# A minibinder for a bacterial YHS domain-containing protein

Our target is a YHS domain-containing protein from bacteria.

Target sequence: MKLFLIPLISFLYIAISNAENKECPIMVGDEIDEEEVVEFEGKKVYFCCTACVKIWDKNPKYIIKAMPKLLPQFSGMDEKLGLDKVELLDQRMCPVYNERLVTPDSPTVEVEGKTVYLYNKSALRRFNKSPEKYIEKAIKEGLLPQLAKKG

Starting binder: GALDLLERLERRLRNRKDRKMRELLSRIRSHLERRERNGSSSAASEEARKKLRRLLYKLMDMVDEIDEDGAEIVDRIYDEAFGE

Predicted complex (target, then binder):
């Protein structure tokens, strides 16, 4: 009778509390590695590699706000996490490694007075070898909206 | 070609005892060998191409932390594999 409602509510709460991401939120499309895990706000977060764990550790709230569909364990927690105070970059992905998220902590270059973010040192090195190529391609693909507005 | 560059990279890294890196190198070699035999014009070939790109990205991250000259070789492998 009344016990039926109590178990149902508990089951729903446990399921919501234990939601886990199934792919890396930083290297989009990559499988997770169960050994690459952190805990944040009582939730487990999985990554494809150690480099992604290090990026997460620098700014987890930014990544949660930037990639909400890949982090279902934080659904509905915007107020608790203070995500209204997190400002997203205009740029989401790296112009060199197009499936990799950039953050405010990512390396930068200045292009025509605008800040362009690059995933890591390797992306910066590749970008600097052929900056016009990566800029042209990235603008065409909509990856650098901060440059396209002067269109 | 890309397999020759991978062999050079493997020689540079031969004394590294990183299991994940060794598995990654082995997976990349298998992809490059299969790709050289089979060409690249089918849907299955497109999925294999995406997988190889992701493996090379991960290898770059690992090698860039320990061997800058090795990271340059990874860049060249990528350019050979994807026409850059």
């Amino acid at each position: 009778m009344k016990l039926f409602l109590i178990p149902l509510i508990s089951f729903l709460y446990i399921a919501i509390s234990n939601a886990e991401n199934k792919e890396c939120p930083i290297m989009v499309g990559d499988e997770i590695d169960e050994e690459e895990v952190v805990e944040f706000e009582g939730k487990k977060v999985y990554f494809c590699c150690t480099a992604c764990v290090k990026i997460w550790d620098k700014n987890p709230k930014y990544i949660i706000k930037a990639m909400p569909k890949l982090l279902p364990q934080f659904s509905g927690m915007d107020e608790k996490l203070g995500l209204d105070k997190v400002e997203l970059l205009d740029q989401r992905m790296c112009p060199v490694y197009n499936e990799r998220l950039v953050t405010p902590d990512s390396p930068t270059v200045e292009v025509e007075g605008k800040t362009v973010y690059l995933y890591n040192k390797s992306a910066l090195r590749r970008f600097n070898k052929s900056p016009e190529k990566y800029i042209e391609k990235a603008i065409k693909e909509g990856l650098l909206p901060q440059l396209a507005k002067k269109g | 070609g890309a397999l020759d560059l991978l062999e050079r990279l493997e020689r540079r890294l031969r004394n590294r005892k990183d299991r994940k890196m060794r598995e990654l190198l082995s997976r990349i070699r298998s992809h490059l060998e299969r790709r050289e035999r089979n060409g690249s014009s089918s849907a299955a070939s497109e999925e294999a191409r995406k997988k190889l790109r992701r493996l090379l990205y991960k290898l770059m991250d690992m090698v860039d932390e320990i061997d800058e000259d090795g990271a340059e070789i990874v860049d060249r492998i990528y350019d050979e594999a994807f026409g850059e």

Every structure and outcome we discuss comes from comparing computer predictions, and none is measured.

## The outskirts and the region around target S122

We begin with N15→S in a binder loop, and in silico the variant matches the starting design. Neither asparagine nor serine makes lasting contact with the target, so shortening this polar side chain probably matters little. We keep N15.

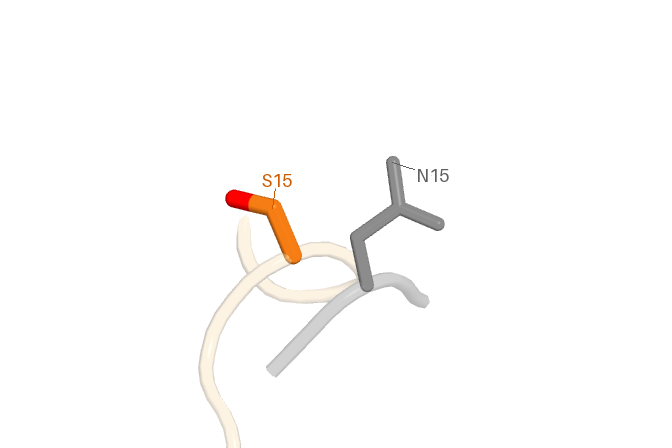
Here is N15→S, with no target residue near enough to draw; close-ups show the old side chain in gray, the new in orange and any target residues in blue. Dashes in these pictures mark polar contacts in a single prediction; the discussion ignores those that don't recur across predictions.

Next comes M60→V in helix 3, which outperforms the starting design in silico. Both side chains rest against target S122, but the surroundings shift: binder D64 now meets target K121, and binder D75 gains hydrogen bonds to target S122 and R126 while giving up its packing against R126 and its salt bridge to K129. Perhaps the compact valine lets the helices settle differently. This becomes the best design so far.

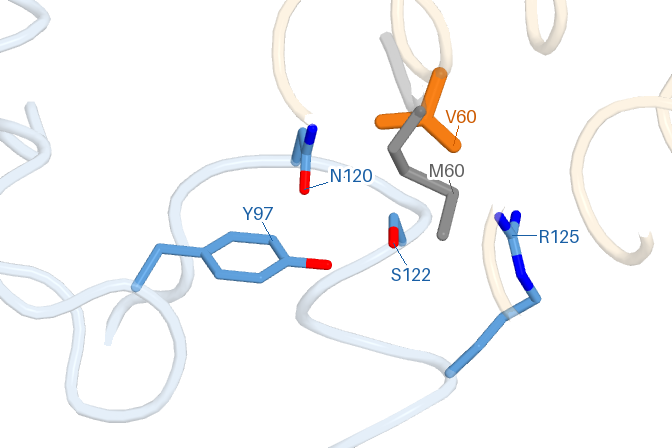
M60→V is shown with target Y97, N120, S122 and R125.

Now take E65→R in helix 3 with E72→D and D75→N in helix 4. In silico this variant underperforms by a wide margin, and it cannot be placed reliably on the target. Previously, binder E65 paired with target K54, E72 lay against target R125, and D75 engaged target S122, R125 and R126. Removing negative charge opposite these basic residues is a plausible cause, though we cannot single out one change.

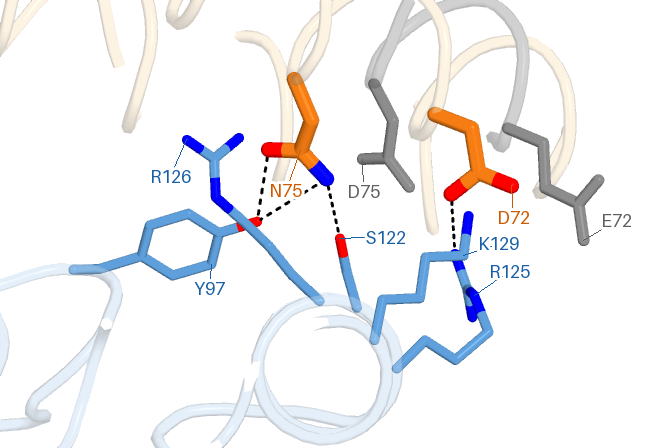
D75→N and E72→D appear beside target S122, R125, R126 and K129.

With M62→Q in helix 3, computed performance is level with the best design so far. Neither the methionine nor the more polar glutamine engages the target consistently, and we do not adopt this variant.

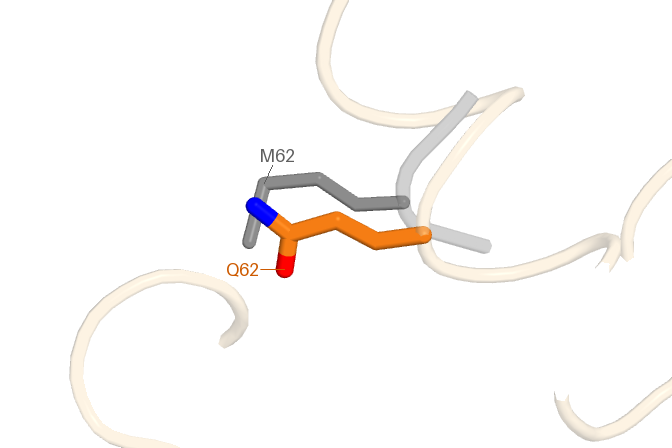
M62→Q has no target residue close enough to draw.

## Helices 3 and 4 and their flanks

What about R19→L in helix 2, D61→W in helix 3 and E84→K at the tail? Together they greatly underperform in silico, and the binder sits in a different pose. L19 loses the salt bridge to target E35, and K84 loses the one to target K133. Where D61 touched target A51 and hydrogen-bonded to N120, the bulky tryptophan lies against target T50, A51 and K54. Lost charge pairs, added bulk or both could be responsible.

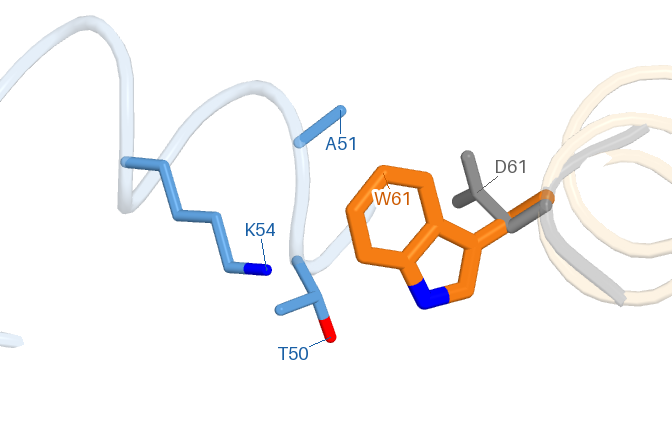
D61→W is seen with target T50, A51 and K54, the old binder laid onto the new pose.

We turn to L32→I in helix 2, S40→T in a loop and E65→L in helix 3, a combination that underperforms in silico. Binder positions 32 and 40 have no stable contact before or after. At 65, a salt bridge with target K54 gives way to a glancing touch, making that change the natural suspect, even though binder D61 picks up contact with target Y119.

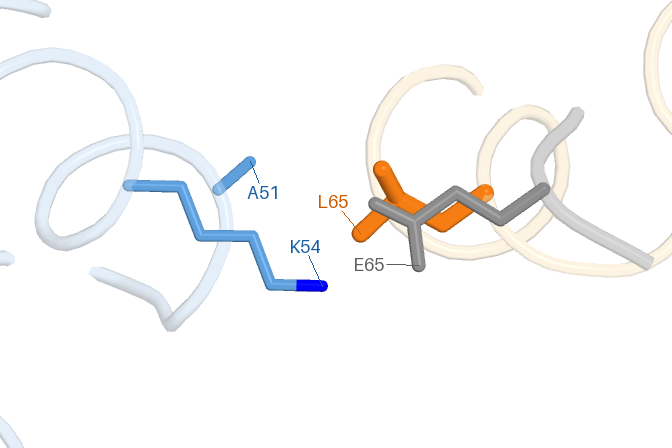
E65→L is drawn with target A51 and K54.

Combine R27→Y in helix 2 with E72→N and D75→A, and the variant underperforms severely in silico. No trustworthy pose emerges, so we can reason only from the old contacts. Binder R27 had no regular partner, whereas E72 and D75 both met target R125. Neutralizing those acids, and removing the hydrogen-bonding side chain at 75, probably leaves helix 4 poorly matched to this positive patch.

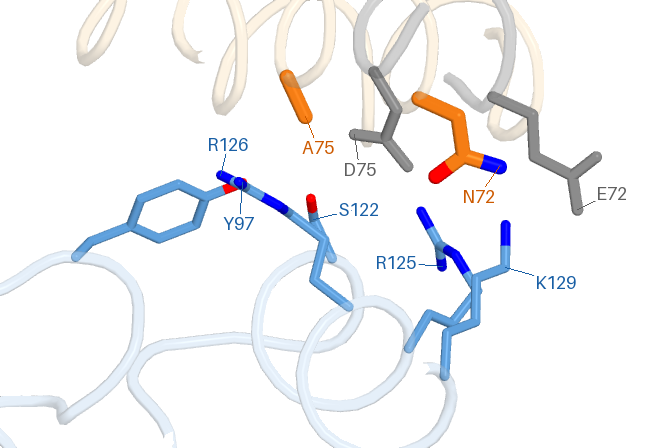
D75→A and E72→N are shown near target S122, R125, R126 and K129.

The next variant carries R27→H along with Y57→N and D61→V in helix 3. It heavily underperforms the best design so far in silico, and its placement is uncertain. It gives up the ring that lay against target Y97 and R100, and the carboxylate that hydrogen-bonded to target N120. Either loss could matter, and we cannot separate them.

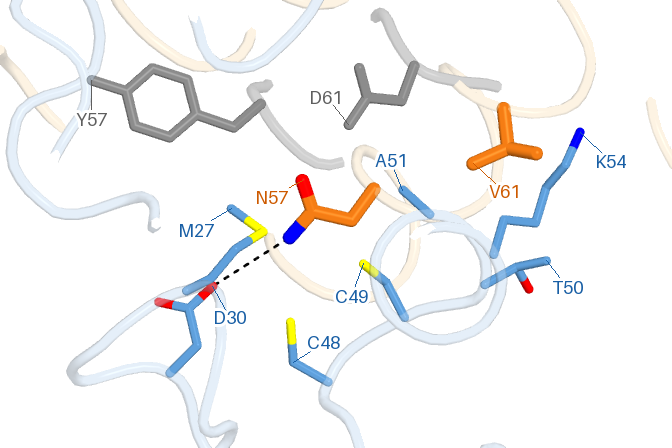
D61→V and Y57→N appear with target residues including M27, D30, C48 and A51.

Now we see E65→L alone, and it underperforms in silico. Leucine can lean on target K54 but cannot pair with its charge. Nearby contacts rearrange too, with binder D64 losing target K121 and binder D61 gaining target Y119. So this change is enough to hurt in this background, plausibly through the missing salt bridge. We keep E65.

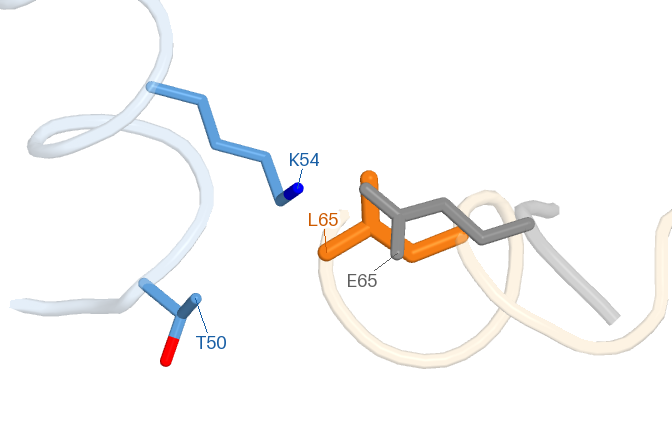
E65→L is shown beside target T50 and K54.

## Helix 1 and the target loops around D30 and R100

Over in helix 1, E10→I makes no appreciable difference in silico. Neither residue holds a contact with the target. A salt bridge appears elsewhere, between binder K58 and target D30, but it brings no overall gain, and E10 stays.

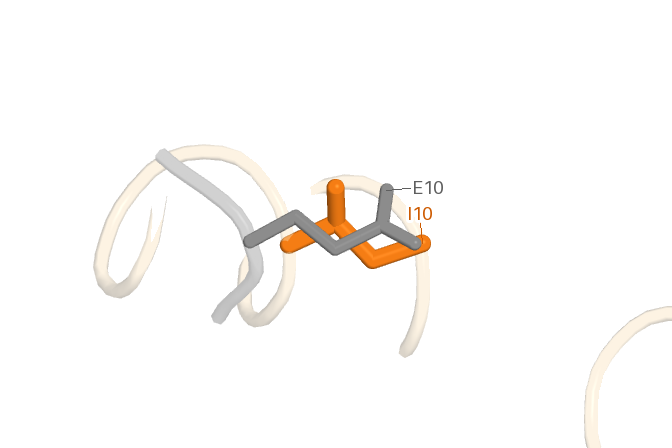
E10→I is drawn without target residues, as none is close enough.

In helix 3, R54→V also performs on a par with the best design so far in silico. The binder's arginine made a hydrogen bond to the backbone of target G29 and a salt bridge to D30, while valine only rests against D30. You might expect a penalty, and the contacts do not explain its absence. We retain the arginine.

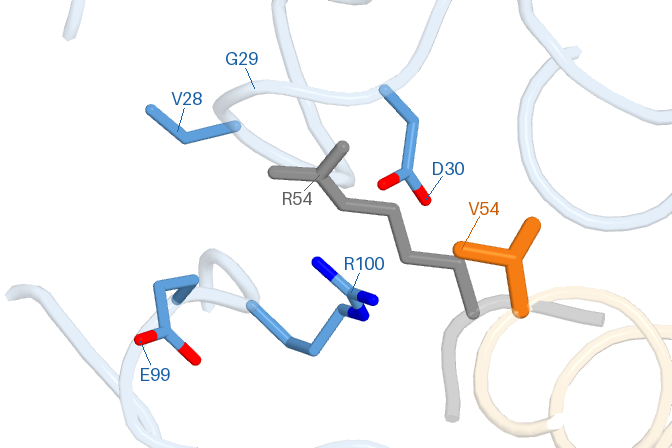
Binder R54→V is shown with target V28, G29, D30, E99 and R100.

Staying in helix 3, we take Y57→E, M62→Q and D64→E together. This variant far outperforms the best design so far in silico. E57 still touches target Y97 and now forms a salt bridge with R100. E64 keeps the aspartate's contacts with target K121 and R125, and Q62 has no steady partner. Elsewhere, binder R54 pairs with target E99, binder K58 with target D30, and binder Y78 reaches target Y97.

The charge pair at 57 is a tempting explanation, but the longer side chain at 64 may contribute, and neither change is isolated. We carry all three forward alongside V60.

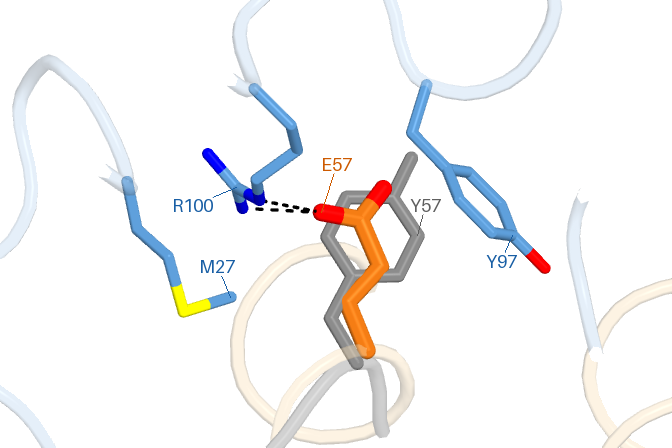
Y57→E appears with target M27, Y97 and R100.

## Across the interface, from target R126 to M27

On this new background, E68→Y in helix 4 underperforms in silico. The glutamate only grazed target K121, and the tyrosine only grazes target R125. Such faint contacts explain little, although a negative charge may be useful near this basic surface even without a close partner.

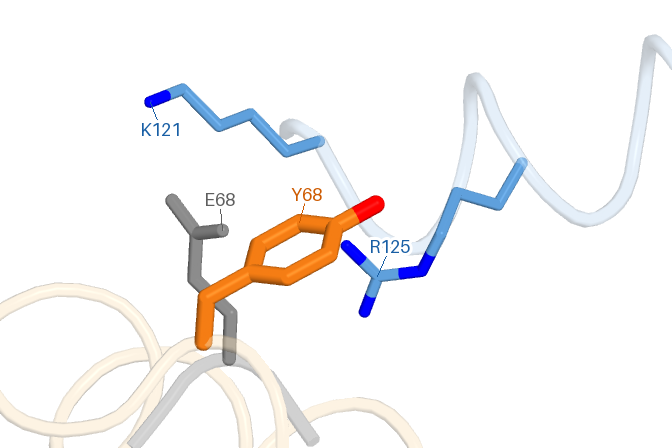
E68→Y is drawn with target K121 and R125.

Consider E57→A in helix 3 with E68→D and D79→N in helix 4. In silico, the set underperforms sharply. Alanine loses contact with target Y97 and holds R100 only through a backbone hydrogen bond, while N79 trades its salt bridge with target R126 for a hydrogen bond. D68 does gain a salt bridge to target K121, but that apparently cannot offset the losses.

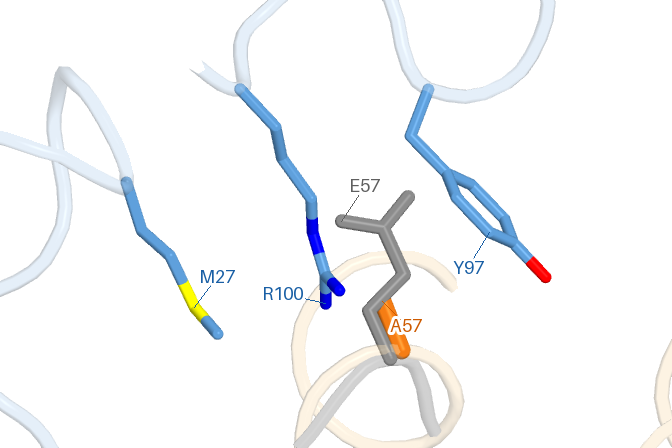
E57→A is seen beside target M27, Y97 and R100.

Then come K58→R, E64→Q and E65→L, all in helix 3, and the result in silico is roughly a tie. R58 keeps the lysine's contacts with target M27, D30 and C48 and adds C49. Q64 hydrogen-bonds to target R125 in place of a salt bridge, and L65 exchanges charge pairing with target K54 for packing against it and A51. Since E65→L hurt on its own, extra packing or the altered background may compensate here. None of these changes is kept.

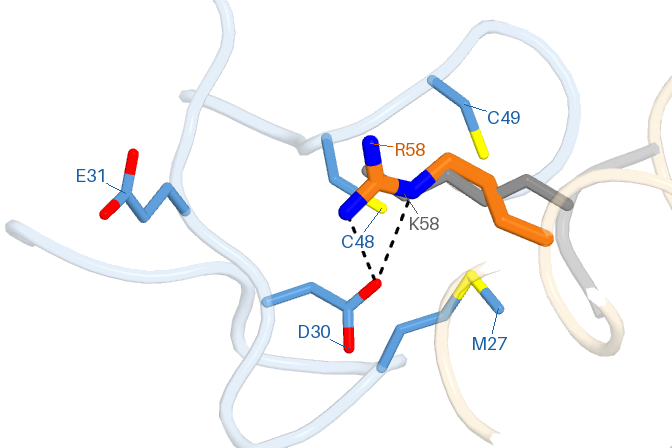
K58→R is shown with target M27, D30, E31, C48 and C49.

Back in helix 4, D75→G underperforms the best design so far in silico. Aspartate linked target S122, R125 and R126, whereas glycine merely brushes R126, and binder E72 also loses its contact with target R125. Here position 75 is tested alone. The missing carboxylate is a likely cause, and glycine may also loosen the helix.

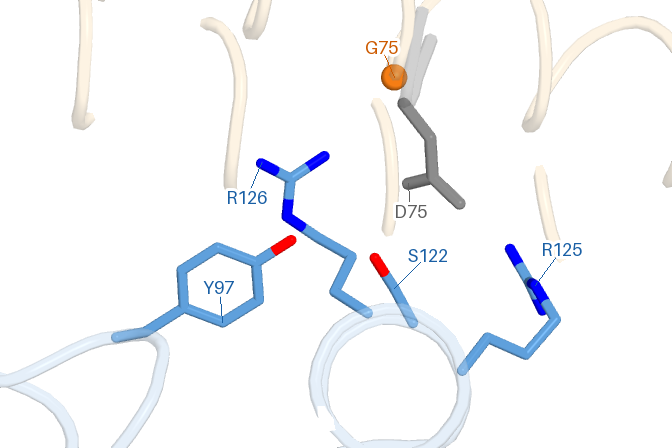
D75→G appears with target Y97, S122, R125 and R126.

One helical turn away, E72→H leaves computed performance essentially unchanged. Histidine lies against target R125 much as glutamate did, so an acid seems dispensable here. That points toward position 75 as the costlier loss in the earlier variants that changed both. We stay with E72.

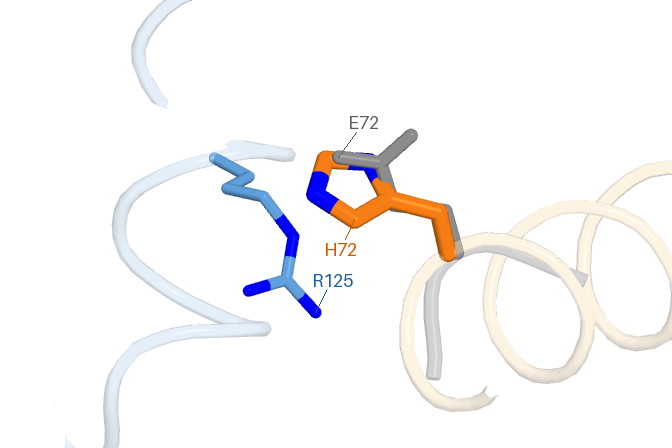
E72→H is drawn next to target R125.

Returning to helix 3, we find that E57→I outperforms the best design so far in silico. Isoleucine gives up the salt bridge to target R100, keeps contact with Y97, and adds M27 and Y119. Binder D61 also comes against target Y119. A methionine and two tyrosines offer a largely nonpolar surface, and covering it appears to be worth more than the charge pair. We carry I57 forward.

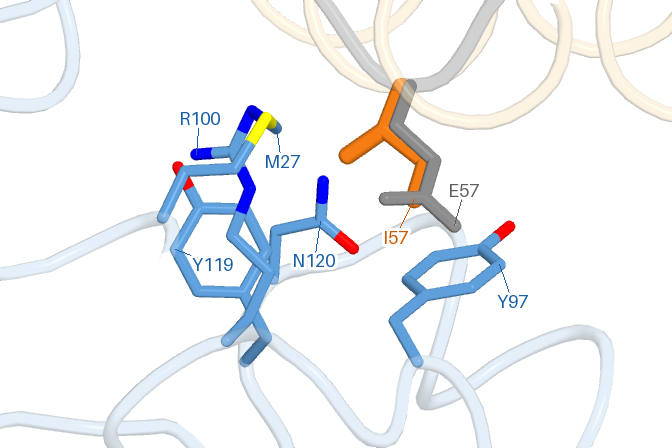
E57→I is shown among target M27, Y97, R100, Y119 and N120.

In helix 2, E23→A comes out about even in silico. Neither side chain has a persistent target partner, which fits the lack of effect, and we leave E23 in place.

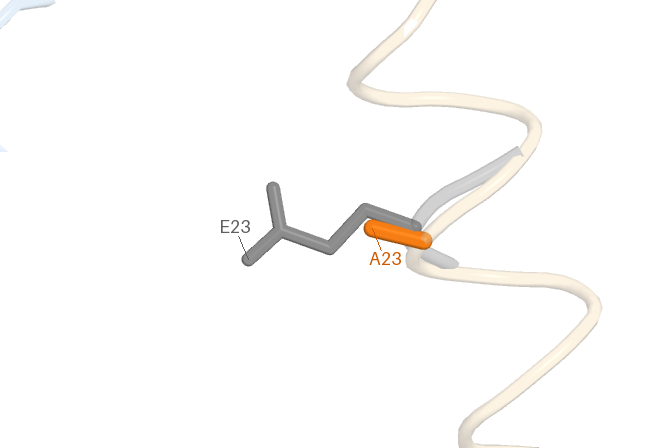
E23→A has no target residue within drawing distance.

## The whole interface

The best design overall carries Y57→I, M60→V, M62→Q and D64→E. It far outperforms the starting design in silico, and its interface is predicted with confidence.

Final sequence: GALDLLERLERRLRNRKDRKMRELLSRIRSHLERRERNGSSSAASEEARKKLRRLLIKLVDQVEEIDEDGAEIVDRIYDEAFGE

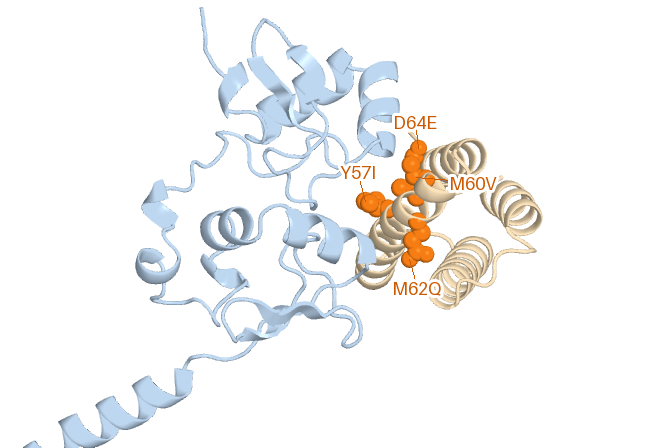
The final complex has the target in pale blue and the binder in pale orange, with side chains that differ from the start as orange spheres.

So what does this target want? In helix 3, the predictions favor branched nonpolar side chains: isoleucine at 57, against target M27, Y97 and Y119, and valine at 60, against target S122. Each is supported by a single change. Beside them, binder D61 pairs with target R100 and hydrogen-bonds to Y119 and N120. A small acid looks well suited there, though it is only ever replaced alongside other changes.

Around this center, the predictions favor acids facing the target's basic residues: binder E65 near target K54, E64 at target R125, D75 at target R125 and R126, and D79 at target R126. Of these, 65 and 75 have the most direct support. The target's acidic loop takes the opposite charge, with binder R19 and K20 at the patch of target D33, E35 and E36, and binder K58 at target D30, although none of these three is tested alone.

Binder positions 10, 15, 23, 54, 62 and 72 tolerate the single changes tried. What the predictions disfavor is removing the side chain at 75, placing tyrosine at 68 or leucine alone at 65, and combinations that strip charge from 61 or 79 or shrink 57 to alanine or asparagine. For predicted binding, cover the nonpolar patch and keep complementary charges around it.